# A nanobody against a cupin domain from Novosphingobium endophyticum

One glutamate in a strand of this cupin type-2 domain-containing protein met the starting nanobody twice, through a backbone hydrogen bond and a salt bridge. Beside it lay a short helix and loops bearing nonpolar side chains.

Target: MPRSDALDFPRGGIQARYIELPKDELLAVYLQQGIPGHDAQGFHRTGTLDLVLLLEGRLRLLLDEGEVVLEPGDVVVQRDTNHAWRAGDDPARCFVVVSRPEDLP

Starting nanobody, numbered sequentially along the chain: QVQLVESGGGLVRTGGSLRLSCAASGSLNGLLYFKWYRQAPGLQREWIATIVSESYKKYASSVEGRFTGSRENEETVYLYLNNLEPEDTAVYYCEVRQYLSVESYWGQGTQVTVSS

Co-folded model of the target and the binder:
């Protein structure tokens, strides 16, 4: 779950950070401007293994087939799927661990 | 590091106008949006405007209709203060946020003083 700078760390590396996903109203404005690597609905792939812990707010994970609803305390392991996030009426705060595996044994 | 510089404050008479500016520089790597706040002596900092784009701007009711924000470019916004009143006297602050970042960056503020 990188920022627009998804190429900032080398393969085999791991990053951990807090992020804030924008509420839907603000996301729509960002999408109109264009978010690198995202389609018009916010779907993207990262080439990473992501662990996403929802800390605060509410979050929908949209997939090519279906969606998952997260509540605070929930964890999702994202294995390079085409996906989009929707926070609804309020921003969502997450802790994210991102691994850029090349050849995991 | 991200740096913000506010400018444009000064002393004006009641009914006067000013243009404040907020310029961000440094390690900017995402989509930005800006907020304006003010803090009068002895009071808490008050949100007054959010400027995301030319088509997305929001204002506190206390300033709506008198203050107008505009986005000069990706790194610079203006706040036009019109029909100023003594109660608008405050230090005006700008905050910048980046897409997905939990961090906020603030300037040092610019003083606006409105005399009767």
């Amino acid at each position: 779950m990188p920022r627009s700078d998804a190429l900032d760390f080398p393969r085999g590396g791991i990053q951990a950070r807090y992020i804030e996903l924008p509420k839907d109203e603000l996301l729509a404005v960002y999408l109109q401007q264009g978010i690198p690597g995202h389609d018009a609905q916010g779907f993207h792939r990262t080439g990473t293994l992501d662990l996403v812990l929802l800390l605060e707010g509410r979050l929908r994970l949209l997939l090519d087939e279906g969606e998952v609803v997260l509540e605070p305390g929930d964890v999702v392991v994202q294995r390079d799927t085409n996906h989009a996030w929707r926070a609804g009426d309020d921003p969502a705060r997450c802790f994210v661990v991102v691994s850029r595996p090349e050849d995991l044994p | 590091q991200v740096q913000l510089v506010e400018s444009g404050g000064g002393l004006v008479r009641t009914g006067g106008s000013l243009r404040l500016s907020c310029a961000a520089s440094g390690s900017l790597n995402g989509l930005l949006y800006f907020k304006w706040y003010r803090q009068a002596p002895g009071l808490q900092r008050e949100w007054i405007a959010t400027i995301v784009s030319e088509s997305y701007k929001k204002y506190a009711s206390s300033v709506e209709g008198r203050f107008t924000g505009s986005r000069e470019n990706e790194e610079t916004v203006y706040l036009y203060l019109n029909n100023l009143e003594p109660e608008d006297t405050a230090v005006y602050y700008c905050e910048v946020r980046q897409y997905l970042s939990v961090e906020s960056y603030w300037g040092q503020g610019t003083q606006v003083t409105v005399s009767s």

All structures and changes in binding described here were computed, and none was measured.

That glutamate was target E20, which paired with the backbone of binder L100 and the charge of binder R97, both in CDR3. The nanobody's CDR2 lay against the target's helix at E25, L26 and V29, while CDR1 reached target L26, Y30 and I35. Every edit was made to the nanobody, on the running best.

## CDR3 and the strand around E20

Trial 1 made V102F, and predicted binding was weaker. The CDR3 valine had rested against target Y18, I19 and E20. Phenylalanine kept all three and added target R93, so the contacts did not explain the decline, though the ring may have been too bulky beside the strand.

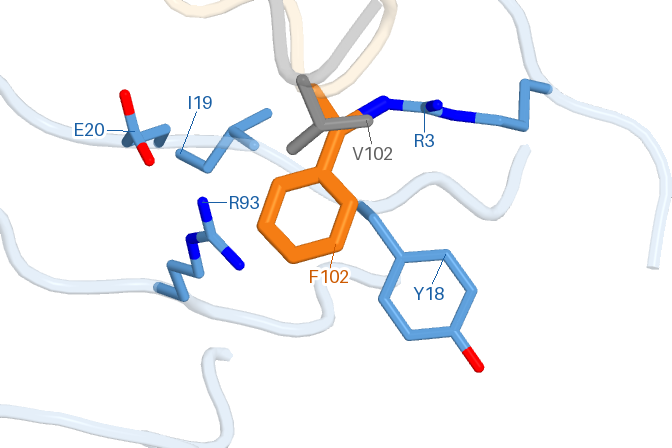
V102F near target Y18, I19, E20 and R93, with the old side chain gray, the new one orange and target residues blue. Throughout, dashed lines are the polar contacts of just the one model drawn; the description keeps to bonds found in a majority of the models.

In trial 2, the binder bearing N29Y and R97N was predicted to underperform the running best. Neither side chain at CDR1 position 29 held a steady contact. The short, neutral N97 lost the salt bridge to target E20, the likelier cause, although the edits were not separated. Binder Y33 gained contact with target Y30.

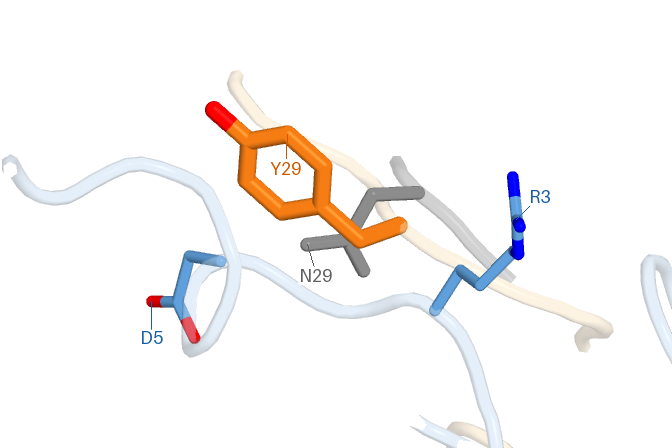
N29Y with target R3 and D5.

Trial 3, L100Y, was modelled as unfavorable. Leucine had lain against target L21 while hydrogen bonding, backbone to backbone, with E20. Tyrosine touched target L21, P22, L27, I35 and H38 and hydrogen bonded to H38, but the pose shifted and the backbone bond disappeared. Binder Y33 also left target L26, and binder V52 left target V29. The larger ring apparently gained its contacts by displacing the nanobody.

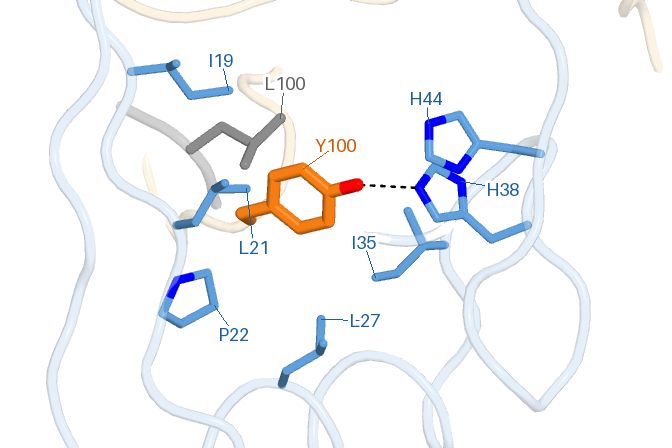
L100Y among target L21, P22, L27, I35 and H38.

## The helix and the neighboring nonpolar patch

Trial 4 introduced Y56R, which was predicted to bind far more loosely than the running best. The CDR2 tyrosine had covered target E25 and V29 and hydrogen bonded to E25. Arginine might have been expected to pair with that glutamate, but the variant had no reliable pose, suggesting that charge could not replace the ring.

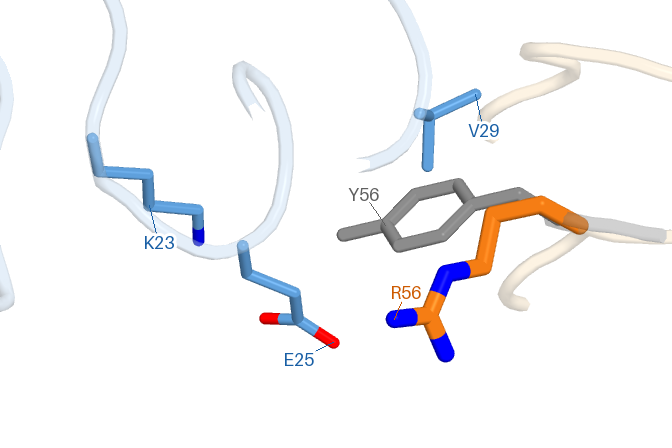
Y56R laid onto the earlier design's pose, with target K23, E25 and V29.

Trial 5 assessed Y56W, whose computed binding was weaker than that of the running best. Tryptophan still covered target E25 and V29 but made no hydrogen bond. Either that loss or the ring's different shape could have been responsible.

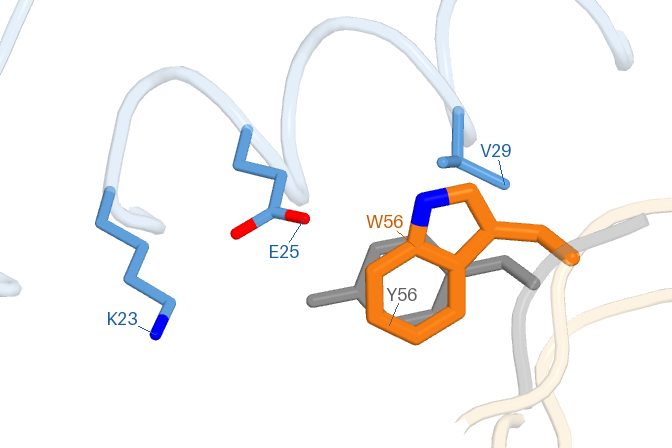
Y56W with target K23, E25 and V29.

After Y99I, in trial 6, predicted binding was much weaker. The CDR3 tyrosine had spanned a largely nonpolar patch formed by target P22, Y30 and I35. With isoleucine, the complex could not be modelled with confidence, so hydrophobicity alone seemed insufficient there.

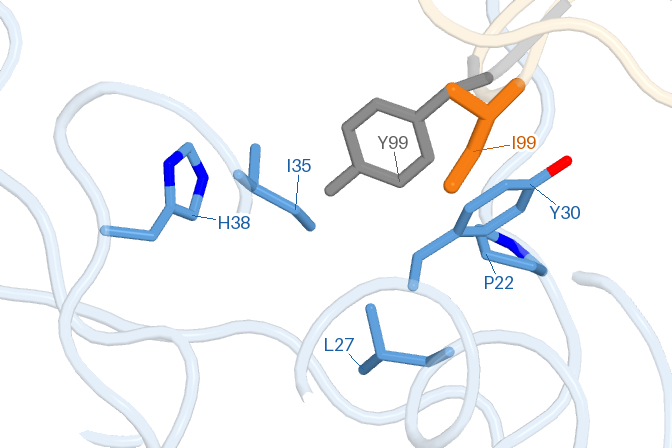
Y99I with target P22, L27, Y30, I35 and H38.

## The CDR3 tip and its flanks

The binder bearing L100G, in trial 7, fell far below the running best in the predictions and had no dependable pose. Glycine could in principle still bond to the backbone of target E20. However, it offered no side chain to target L21 and probably made the loop more flexible.

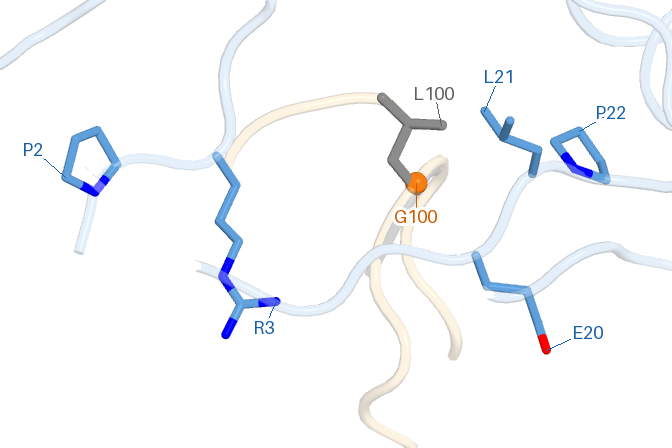
L100G with target E20, L21 and P22.

Trial 8 combined N29M with V102F and was computed to be unfavorable. Methionine, like asparagine, found no lasting partner, while F102 again added target R93 to its contacts with Y18, I19 and E20. The result resembled V102F alone, with no sign of rescue by N29M.

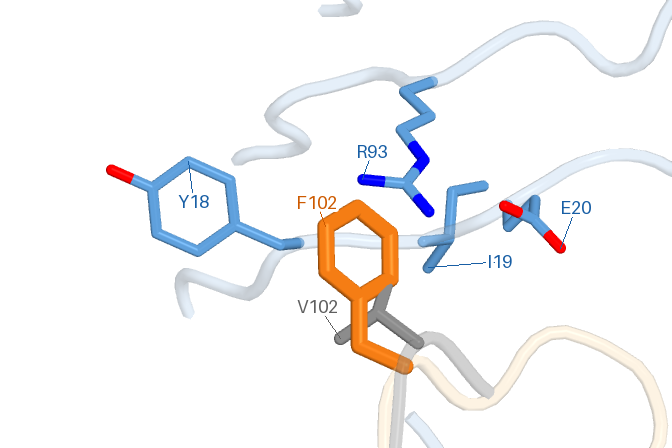
V102F with target Y18, I19, E20 and R93.

S101T, in trial 9, was predicted to be about indistinguishable from the running best. Both serine and threonine only grazed target E20, so the extra methyl group in CDR3 apparently had little to help or obstruct.

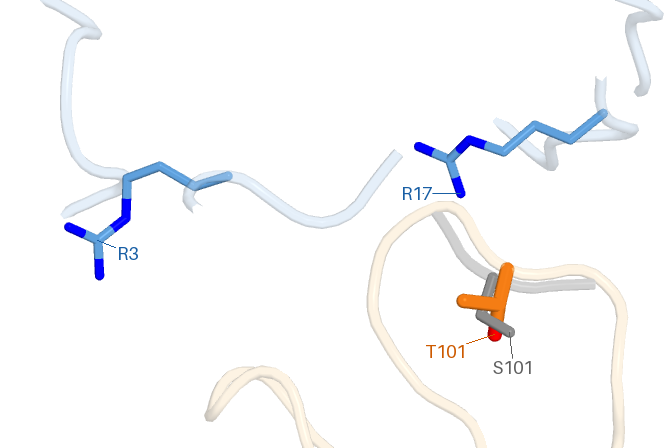
S101T with target R3 and R17.

Trial 10 examined L31Y with L100M, and modelled binding was far weaker than that of the running best. In CDR1, L31 had nestled against target Y30 and I35, while binder L100 had held target E20 and L21. No trustworthy pose emerged, and neither edit was tried alone, so the cause stayed open.

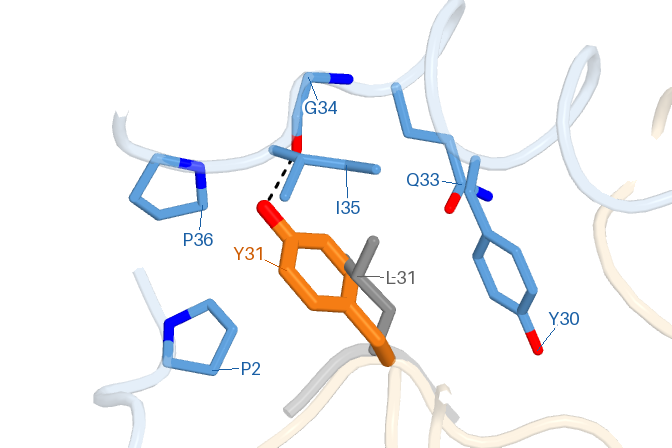
L31Y with target P2, Y30, Q33 and I35.

Binding after Y56D and L100I, in trial 11, was predicted to be much weaker, and the pose was uncertain. Aspartate removed the ring from target V29 and could have repelled target E25. Isoleucine changed the shape of the side chain that had met target L21. This trial could not apportion the loss.

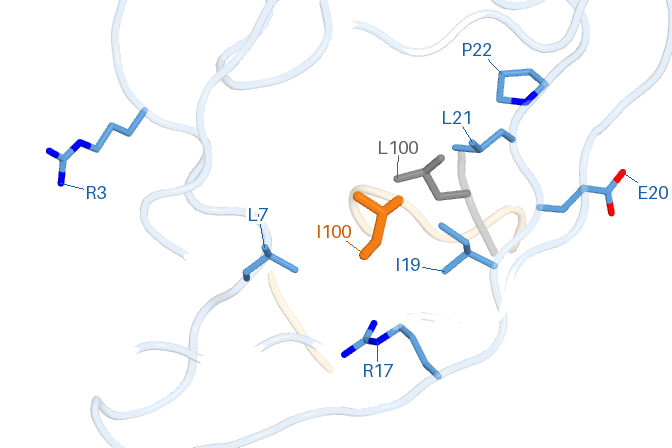
L100I with target I19, E20, L21 and P22.

In trial 12, the binder bearing Y56V and Y99W was predicted to underperform the running best by a wide margin, with no convincing pose. Valine offered less surface to target E25 and V29, and tryptophan may have crowded target P22, Y30 and I35. Either edit could have been responsible.

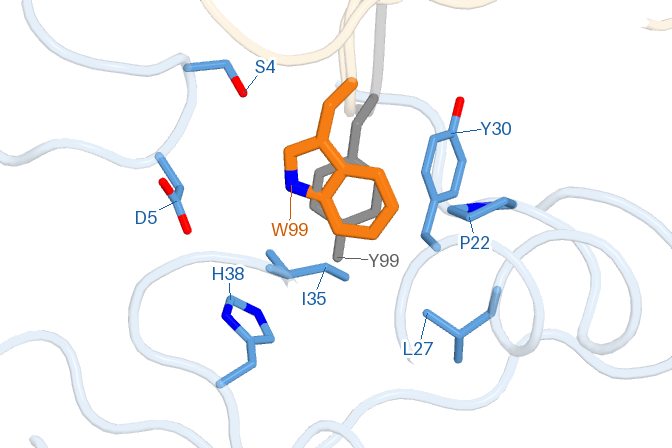
Y99W with target P22, Y30 and I35.

## Around the two glutamates

Trial 13, K58N, had essentially no predicted effect. The CDR2 lysine had formed a salt bridge with target E25, whereas asparagine kept no steady contact. The bridge seemed to contribute little, as is common when charges remain exposed to water.

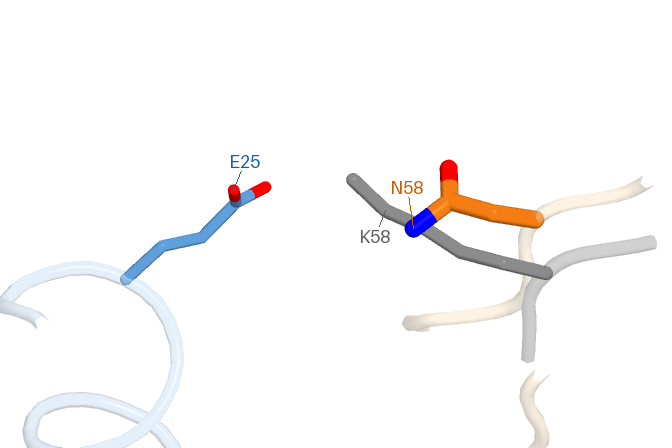
K58N with target E25.

Trial 14 paired R97H with L100K, giving a variant predicted to bind more loosely than the running best. Histidine lost the salt bridge to target E20. Lysine preserved both the backbone bond to E20 and the contact with target L21, plausibly through its aliphatic stem. As in trial 2, this pointed to R97 without isolating it.

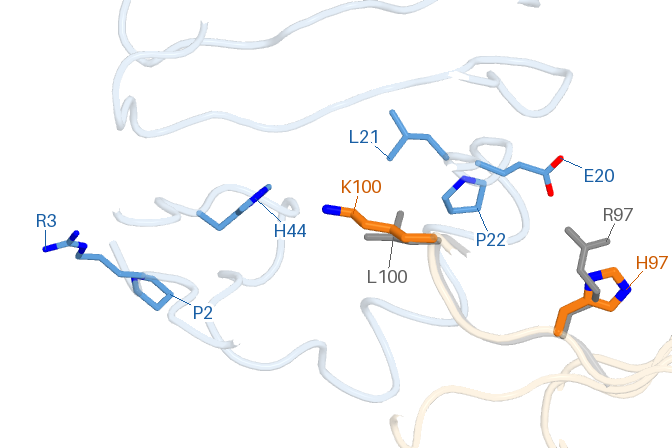
L100K and R97H with target E20, L21 and P22.

Trial 15 assessed L100I alone, and its computed binding was far weaker than that of the running best, with no reliable pose. This edit was therefore enough to account for trial 11. Isoleucine matches leucine in size but branches next to the backbone, which may have hindered the approach to target E20 and L21.

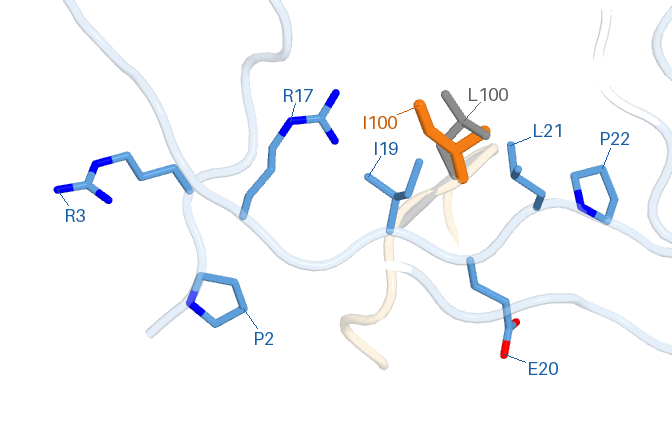
L100I with target R17, I19, E20, L21 and P22.

After Y56Q, in trial 16, predicted binding was weaker. Glutamine still touched target V29 but lost both the packing and the hydrogen bond with E25. Together, the variants at this position suggested that tyrosine's shape suited the helix best.

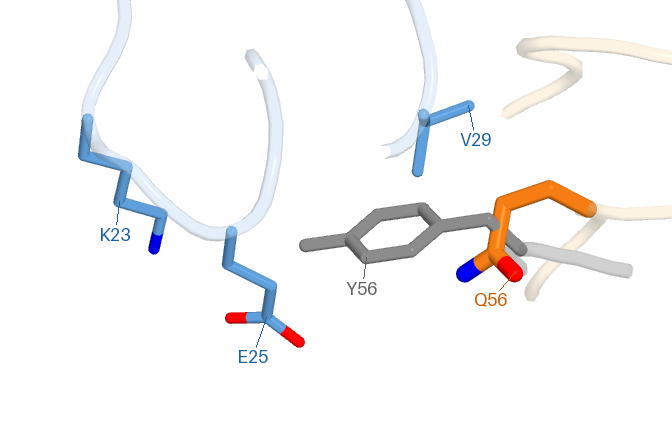
Y56Q with target K23, E25 and V29.

## CDR3 and the approach to the end of the helix

The binder bearing Y99V, in trial 17, was predicted to do far worse than the running best and could not be placed with confidence. Like isoleucine, valine was probably too short to bridge target P22, Y30 and I35.

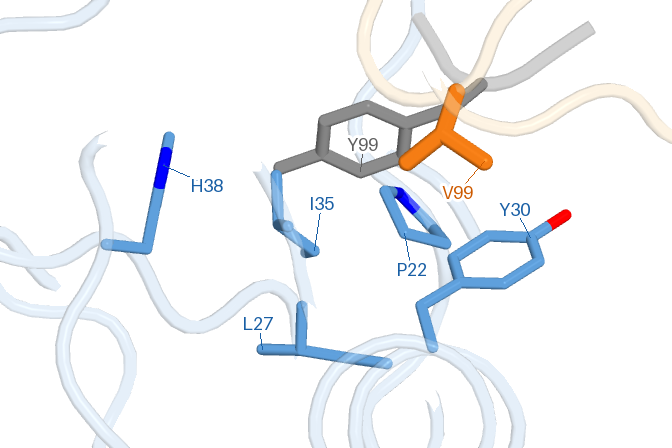
Y99V with target P22, L27, Y30, I35 and H38.

Trial 18, S101D, was modelled as favorable and became the running best. Aspartate only brushed target E20, as serine had, while binder L31 gained contact with target Q33. The local contacts did not explain the gain. Longer-range attraction to target R3 was conceivable, but no salt bridge appeared.

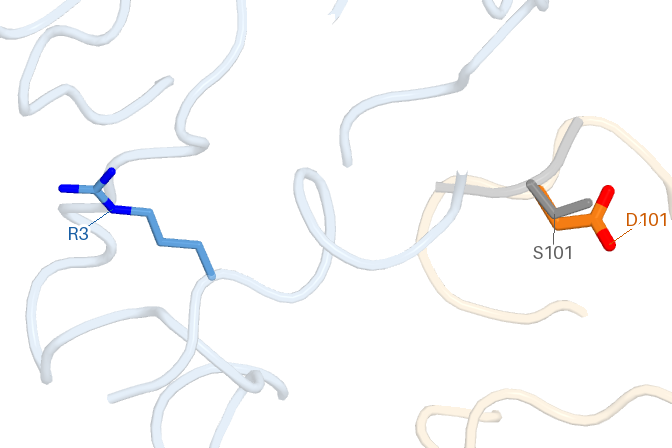
S101D with target R3.

Trial 19 added Y33K and S53A, which were predicted to bind more tightly than the running best and were carried forward. In CDR1, Y33 had leaned on target L26, whereas lysine only skimmed L26 and Y30. In CDR2, alanine touched target V29 and Q33 as lightly as serine had.

Binder Y56 gained contact with target L26 but lost its hydrogen bond to E25, so that bond appeared dispensable in this setting. Binder V52 left target V29, and binder K58 came near the like-charged target K23. The loops may have settled better on the helix, but neither edit could be credited alone.

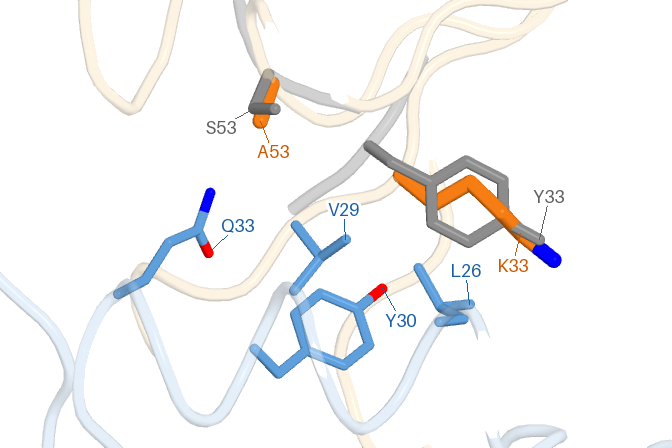
Y33K and S53A with target L26, V29, Y30 and Q33.

## The whole interface

The best design carried S101D, Y33K and S53A, and was predicted to bind far better than the start, with a confidently modelled interface.

Final nanobody: QVQLVESGGGLVRTGGSLRLSCAASGSLNGLLKFKWYRQAPGLQREWIATIVAESYKKYASSVEGRFTGSRENEETVYLYLNNLEPEDTAVYYCEVRQYLDVESYWGQGTQVTVSS

It also engaged the target's N-terminus. Binder L28 and N29 hydrogen bonded with target R3, binder L31 touched target P2, and framework E74 bonded to the backbone of target M1.

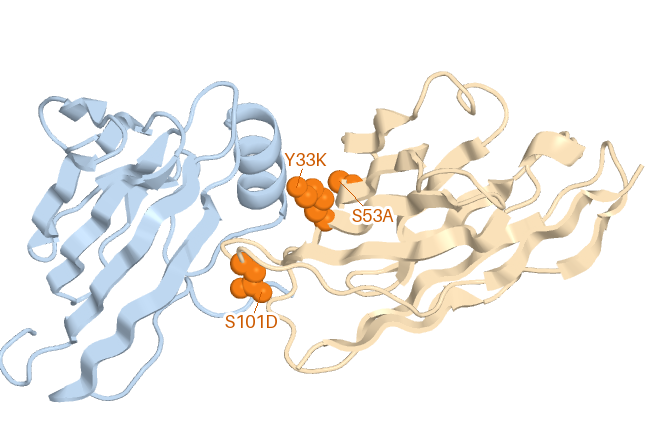
The final complex, with the target pale blue, the binder pale orange and side chains that differ from the start as orange spheres.

The predictions favored keeping the nanobody's core contacts: L100 against target L21 with its backbone bonded to E20, Y99 across target P22, Y30 and I35, and Y56 on target E25, L26 and V29. They preferred a compact valine at binder position 102, beside target Y18 to E20. On less direct evidence, they also favored R97 for its salt bridge to target E20 and L31 against target Y30 and I35.

Predicted gains came at the margins, from aspartate at binder position 101 and from lysine at 33 together with alanine at 53. The K58 salt bridge appeared optional. The predictions argued against glycine, isoleucine or tyrosine at binder position 100, short branched side chains at 99, phenylalanine at 102, and replacing the tyrosine at 56, even with a charge complementary to target E25.